The target is the head vertex assembly chaperone of an unclassified Ishigurovirus.

Target sequence: MNAAELVKQIDINQKEREKDLPTLSKTLYDQIVKEMLDMEVTSHMVESRDVDNFLFDVGPEVTIGRWDFIRQYLIPEFKKNGFDAKCVYESIEITVNKQLEVMFKWNTN

Starting antibody Fv, numbered sequentially along each chain: VH: EVQLVESGGGLVQPGGSLRLSCAASGFDLRYLRLHWVRQAPGKGLEWVASINTYYGSTYYADSVKGRFTISADTSKNTAYLQMNSLRAEDTAVYYCARLASSPDLYYWGQGTLVTVSS VL: DIQMTQSPSSLSASVGDRVTITCRASQSIRRYLAWYQQKPGKAPKLLIYSASSLASGVPSRFSGSRSGTDFTLTISSLQPEDFATYYCQQDYSYPYTFGQGTKVEIK

Structure prediction before any mutation:
Amino acid sequence: MNAAELVKQIDINQKEREKDLPTLSKTLYDQIVKEMLDMEVTSHMVESRDVDNFLFDVGPEVTIGRWDFIRQYLIPEFKKNGFDAKCVYESIEITVNKQLEVMFKWNTN
Amino acid sequence: EVQLVESGGGLVQPGGSLRLSCAASGFDLRYLRLHWVRQAPGKGLEWVASINTYYGSTYYADSVKGRFTISADTSKNTAYLQMNSLRAEDTAVYYCARLASSPDLYYWGQGTLVTVSS
Amino acid sequence: DIQMTQSPSSLSASVGDRVTITCRASQSIRRYLAWYQQKPGKAPKLLIYSASSLASGVPSRFSGSRSGTDFTLTISSLQPEDFATYYCQQDYSYPYTFGQGTKVEIK
Repeated sequence: MNAAELVKQIDINQKEREKDLPTLSKTLYDQIVKEMLDMEVTSHMVESRDVDNFLFDVGPEVTIGRWDFIRQYLIPEFKKNGFDAKCVYESIEITVNKQLEVMFKWNTN
Repeated sequence: EVQLVESGGGLVQPGGSLRLSCAASGFDLRYLRLHWVRQAPGKGLEWVASINTYYGSTYYADSVKGRFTISADTSKNTAYLQMNSLRAEDTAVYYCARLASSPDLYYWGQGTLVTVSS
Repeated sequence: DIQMTQSPSSLSASVGDRVTITCRASQSIRRYLAWYQQKPGKAPKLLIYSASSLASGVPSRFSGSRSGTDFTLTISSLQPEDFATYYCQQDYSYPYTFGQGTKVEIK
């Protein structure tokens, strides 16, 4: 393998990992929701460094930065699943959507 | 301008008490972890205590557990370290800090000296 | 508790030298390892977080790496302002712990 072939293969590998980003987002989403269930909370604060550790642990060197992953993949994953999610300083605050919370209280009466 | 400013250090006798303050400006303590780290003269860094203000959780080094209490008053944007039953080995510069858990918003104060001597 | 064993305790180097400092964790800390620089009379300054990520405003001559529980800080070409004491710190689990420090001195 010559140098040009090496650079080309590195680029191909990086782009292939980017195709997996929605799957990684779903995996991290499931882990965080499990944390919320285990703690029995409807509001949770996830530190951005934990997202860094997740991204580094599950694959080879990832080219996306933690904040781009959070904004483009992770926050949308939470929002489509009935949570409010927003960046707060260097963390993500995740809360059960208020509309769902009101419906639950009515139904448990 | 983001700042952490420690105060309340001084000379105290063994068995005495001091309360250190850490006044934060330029950011809100409600959403952040905050730490106290100390450094004895000519020695290395030692983590002392932490508070997670979102959960209210507190954590202590074994060397200070039961004697020191970390707290925060978010209405004053100020954290505290209450130090009781002080010992000579507690002599150090005490820093209020945001550590690597907040890498884009990390800050250390300039420190406040606590001297425990008879 | 997780102990952080830092080596060497001191080293002498010349401007332009490549400097390597190592830190070993007594058990897995994943990538929850930071490197700090401290100059006399000053508070520590964050250099590296998450084992290999460069903190904002830190020169690119600083880099960090991990192999299992062994962590390395490298200064690719030592500058006059880099003569300081360096500390590793784990923030994986409480109690957080620091290495003993490495003093980098002028040869």

Every structure and every change in binding described here is a computed prediction that no measurement has confirmed.

## Round 1

Q: Do VH D28->S, VH Y54->F, VH L105->R and VL R30->N together damage the interface?

A: Yes, predicted binding suffers badly. In the starting design, VH Y54 in CDR-H2 hydrogen-bonds to target S43 and E93, and phenylalanine lacks its hydroxyl. VL R30 forms a salt bridge with target D57, which neutral asparagine cannot do. VH D28 and L105 both rest against target Y89. The variant cannot be placed reliably, so any of these changes could be responsible. The starting design remains our template, the design we build on.

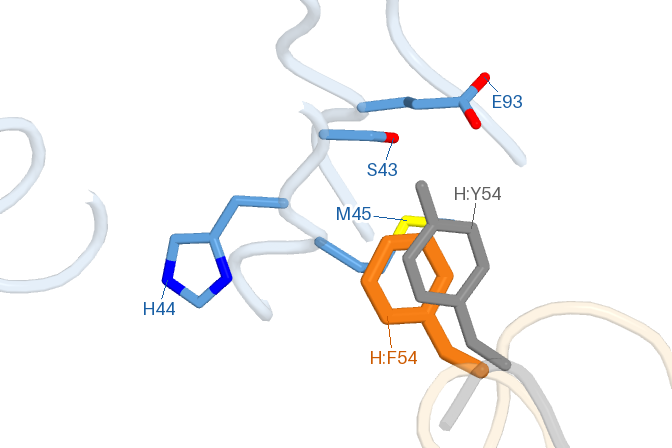
VH Y54->F near target S43, H44, M45 and E93, overlaid on the template's pose, with the old side chain gray, the new one orange and the target blue. Here and below, any dashes link polar atoms that lie close in one sampled model; the discussion ignores those that don't recur across predictions.

## Round 2

Q: Is binding gained or reduced with VH L29->I, L32->P, A100->V and L105->G?

A: Neither; predicted binding is about the same. VH position 32 loses its packing on target Y89, and VH position 105 lets go of target Y89 and E90. In exchange, VH V100 meets target E90 and VH S101 gains a backbone hydrogen bond to target R66. VH position 29 has no lasting contact either way. Gains may offset losses, and we keep the template.

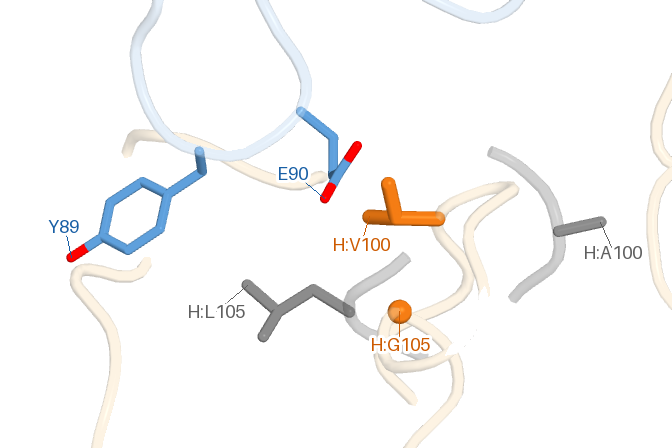
VH L105->G and A100->V beside target Y89 and E90.

## Round 3

Q: After VH L105->V alone, does binding go down?

A: Yes, it is predicted to fall. This CDR-H3 leucine lies against target Y89 and E90, and the valine variant has no dependable pose. Shorter reach may matter, but glycine was tolerated in round 2, so the cost probably depends on the surrounding residues. The template stands.

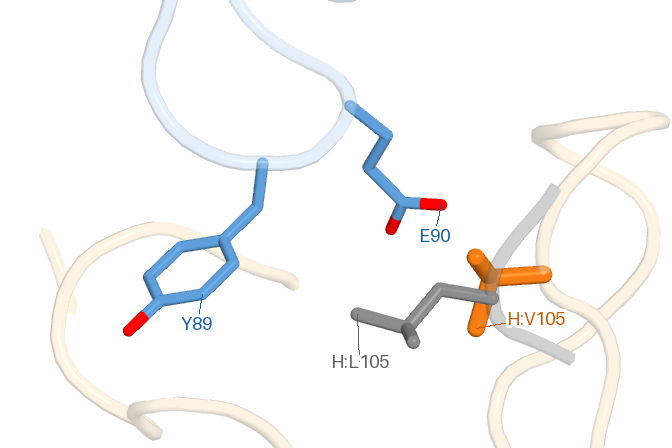
VH L105->V beside target Y89 and E90.

## Round 4

Q: Do VH L32->A, Y55->H and L105->V weaken or strengthen binding?

A: They weaken it in the prediction. Both leucines that touch target Y89 get smaller. VH Y55, which contacts target M39 and hydrogen-bonds to target H44 and the M45 backbone, also changes. The new contacts are uncertain, and since VH L105->V is unfavorable alone, we cannot single out the histidine or alanine. Nothing is kept.

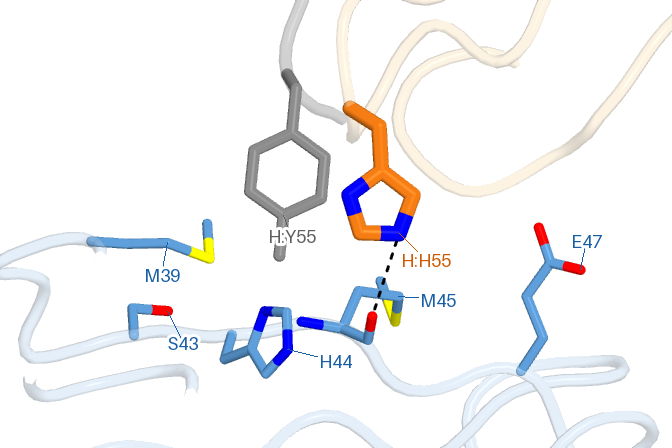
VH Y55->H near target M39, H44 and M45.

## Round 5

Q: Is the interface harmed by VH Y31->H, VH S101->D, VH S102->D and VL Y96->T?

A: Yes, computed binding suffers greatly. VH Y31 in CDR-H1 covers target M45, V88 and Y89, a hydrophobic patch that may suit the smaller, more polar histidine poorly. The two serines touch target R49 and E90, while VL Y96 only grazes target R49. Without a trustworthy pose, the four effects stay entangled, and the template is unchanged.

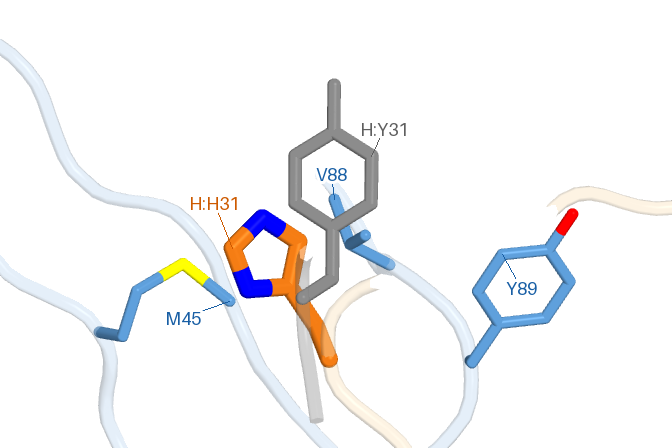
VH Y31->H against target M45, V88 and Y89.

## Round 6

Q: Do we gain or lose binding with VH S102->R and VL R31->S, S50->F and D91->S?

A: We lose a great deal of predicted binding. VL D91 in CDR-L3 forms a salt bridge with target R49, and serine removes that charge. VL R31 leans on target F56, VL S50 skims the same helix, and VH S102 touches target E90. Larger residues at those two serines might crowd the interface, although the variant's placement is unresolved. We discard the set.

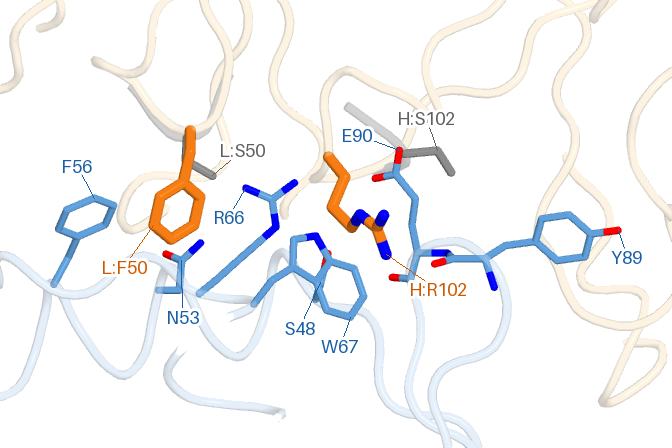
VL S50->F and VH S102->R, overlaid on the template's pose, near target N53, F56, R66 and E90.

## Round 7

Q: Does binding drop after VL D91->F by itself?

A: Yes, the prediction drops sharply. The aspartate holds target R49 through both a salt bridge and a backbone hydrogen bond. No reliable pose emerges with phenylalanine, but this single mutation suggests that target R49 needs its acidic partner. We keep VL D91.

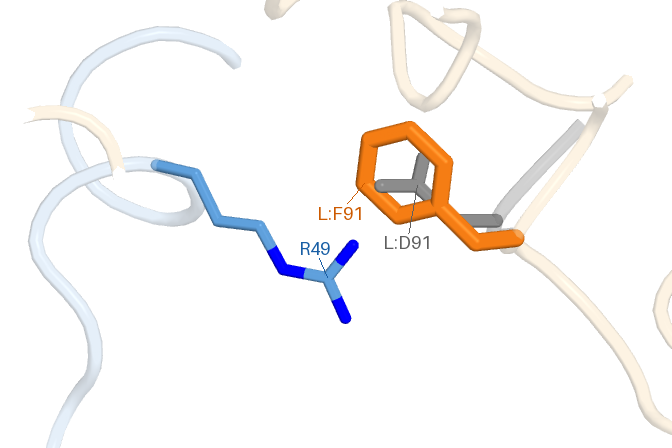
VL D91->F beside target R49, overlaid on the template's pose.

## Round 8

Q: Is binding weaker or stronger with VH R33->K, VH Y55->V, VL Y32->T and VL D91->Q?

A: Far weaker, as modelled. Glutamine again takes the charge away from target R49's partner. Small side chains replace the rings of VH Y55, against target M39, and VL Y32, against target R49 and N53. Lysine might preserve VH R33's salt bridge to target E47, but the pose is too uncertain to tell. The template stays.

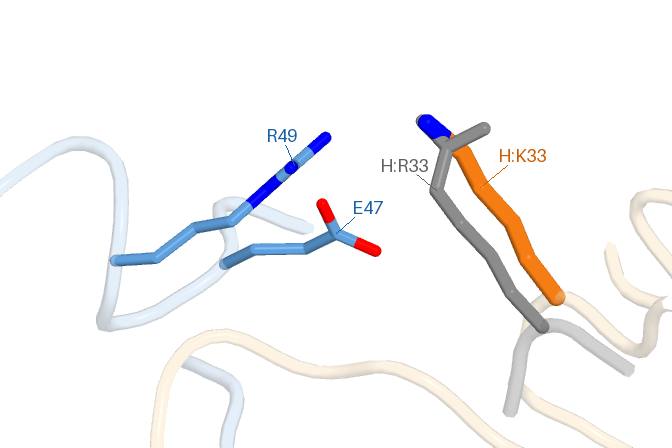
VH R33->K near target E47 and R49, overlaid on the template's pose.

## Round 9

Q: Does VH L32->V damage the interface?

A: No, it is predicted to benefit binding. The CDR-H1 leucine presses on target Y89, whereas valine only brushes target Y89 and E90, so the contacts do not explain the gain. VH V32 enters the template.

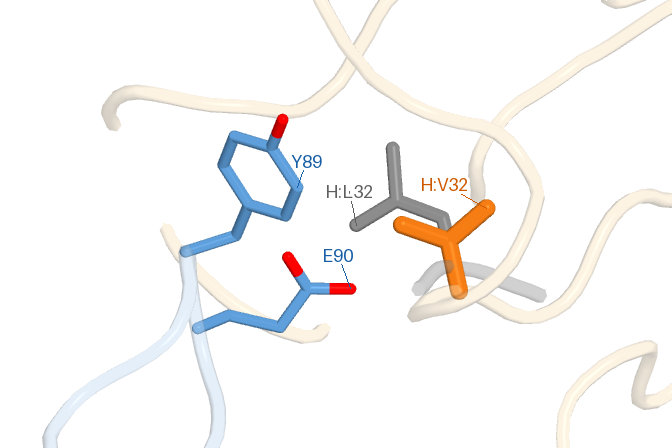
VH L32->V beside target Y89 and E90.

## Round 10

Q: Is binding gained or reduced with VH S102->D?

A: Neither; computed binding hardly moves. Serine and aspartate both sit against target E90. The new charge finds no salt bridge, yet shows no clear penalty beside another acid. We retain serine.

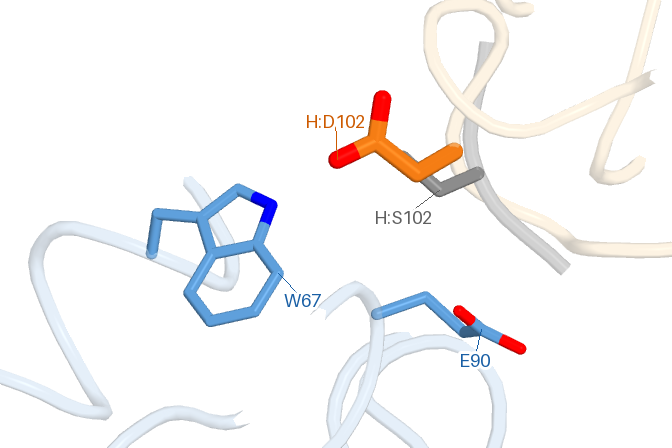
VH S102->D near target W67 and E90.

## Round 11

Q: After VH N52->F, S102->D, P103->Y and L105->V, does binding go down?

A: No, predicted binding rises greatly. VH N52 and P103 had no stable contacts. Now VH F52 in CDR-H2 lies against target M45 and E47, while VH Y103 in CDR-H3 hydrogen-bonds to target S48, R66 and W67 and packs against target R66 and E90. VH D102 forms salt bridges with target R49 and R66, and VH V105 merely grazes target E90. Elsewhere, VH V32 settles onto target Y89, while VL R31 leaves target F56.

Notice that the aspartate alone was neutral, and VH L105->V alone was unfavorable on the starting design. Replacing the proline may let the loop rearrange, but no mutation can take sole credit. All four join the template.

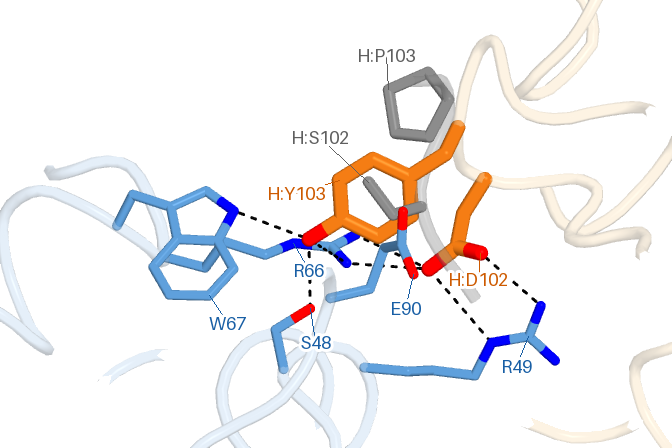
VH P103->Y and S102->D among target S48, R49, R66, W67 and E90.

## Round 12

Q: Does VL R30->V weaken or strengthen binding?

A: It weakens modelled binding. Valine preserves this CDR-L1 position's packing against target F56 but loses the hydrogen bond to target N53 and the salt bridge to target D57. VH Y103 also loses its bonds to target S48 and R66, and VH F52 its contact with target E47. Packing alone seems insufficient here, and the arginine stays.

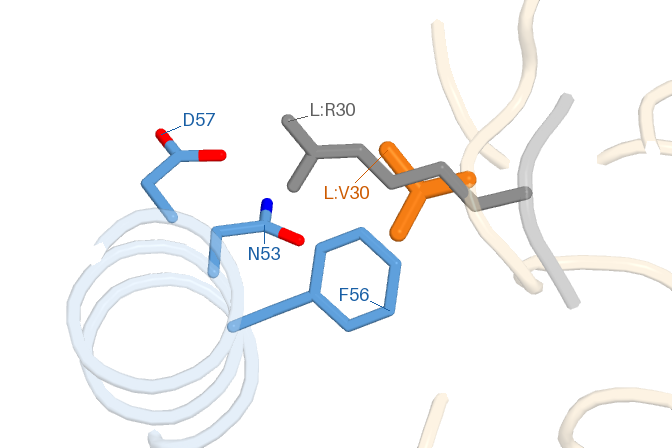
VL R30->V beside target N53, F56 and D57.

## Round 13

Q: Does VH L29->I hurt the interface?

A: No, binding is expected to hold. Neither isomer makes a lasting target contact from this CDR-H1 position. Elsewhere, VL R30 gains packing on target N53 and VH F52 loses it on target E47. The template keeps leucine.

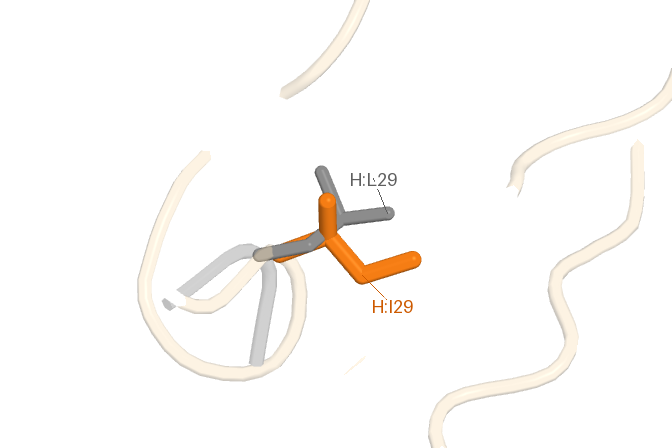
VH L29->I, with no target residue close enough to draw.

## Round 14

Q: Do we gain or lose binding with VH A100->S?

A: Neither; the prediction is roughly level. Both small residues scarcely reach target R49, and the added hydroxyl finds no target partner. VH Y103 loses its packing on target R66 at no evident cost. Alanine stays.

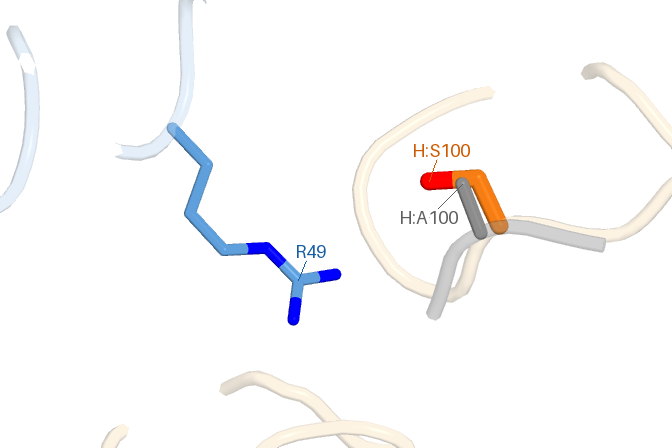
VH A100->S near target R49.

## Round 15

Q: Does binding fall after VH Y31->V, VH R33->I, VH Y55->R and VL D91->S?

A: Yes, predicted binding falls steeply. The charges that pair with target E47 and R49 both disappear, along with two aromatic rings that contact target M45. The variant has no convincing pose, so these losses are plausible causes that we cannot separate. None of the four is adopted.

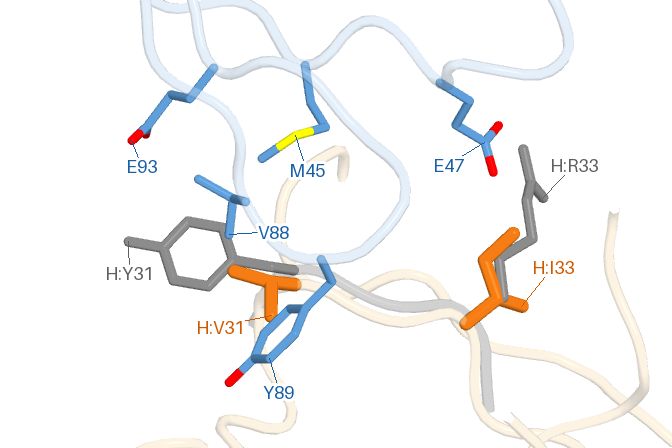
VH Y31->V and R33->I, overlaid on the template's pose, near target M45, E47, V88 and Y89.

## Round 16

Q: Do VH R30->Y, Y55->H and S57->T weaken or strengthen binding?

A: They strengthen predicted binding. VH H55 keeps the packing and backbone hydrogen bond with target M45, gives up target M39, and rests against target H44 instead of hydrogen-bonding to it. VH R33 adds packing on target E47, while VH Y103 loses it on target R66. VH positions 30 and 57 make no stable contact before or after, so the source of the gain is unclear. All three are carried forward.

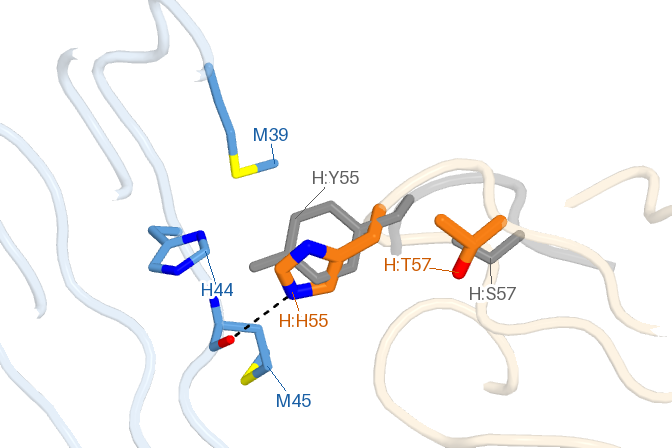
VH Y55->H and S57->T near target M39, H44 and M45.

## What the target wants

The round 16 design is the best overall, with far better predicted binding than the start. It carries VH R30->Y, L32->V, N52->F, Y55->H, S57->T, S102->D, P103->Y and L105->V.

Final sequence: VH: EVQLVESGGGLVQPGGSLRLSCAASGFDLYYVRLHWVRQAPGKGLEWVASIFTYHGTTYYADSVKGRFTISADTSKNTAYLQMNSLRAEDTAVYYCARLASDYDVYYWGQGTLVTVSS VL: DIQMTQSPSSLSASVGDRVTITCRASQSIRRYLAWYQQKPGKAPKLLIYSASSLASGVPSRFSGSRSGTDFTLTISSLQPEDFATYYCQQDYSYPYTFGQGTKVEIK

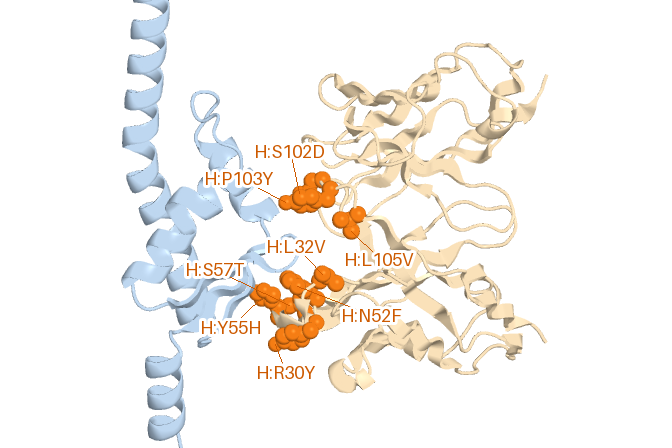
The final complex, with the target pale blue, the binder pale orange and side chains that differ from the start as orange spheres.

The predictions favor matched charges: VL D91 facing target R49, VH D102 between target R49 and R66, VH R33 at target E47, and VH R98 at target E90. They also prefer arginine to valine at VL position 30, which in the final design pairs with target D52 and hydrogen-bonds to target N53.

Around those charges, they favor rings that pack and often hydrogen-bond too. VH F27 and Y31, helped by the compact VH V32, cover target Y89. VH Y31, F52, Y54 and H55 surround target M45, while VH Y103 and VL Y32 bond to the target's helices.

They argue against removing the acid at VL position 91, since every variant lacking it fares far worse. Replacing VH Y31, R33 or Y54 also looks risky, although those changes appear only in combinations. Finally, VH D102 and V105 are favored in the company of VH F52 and Y103, and neither improves predicted binding alone.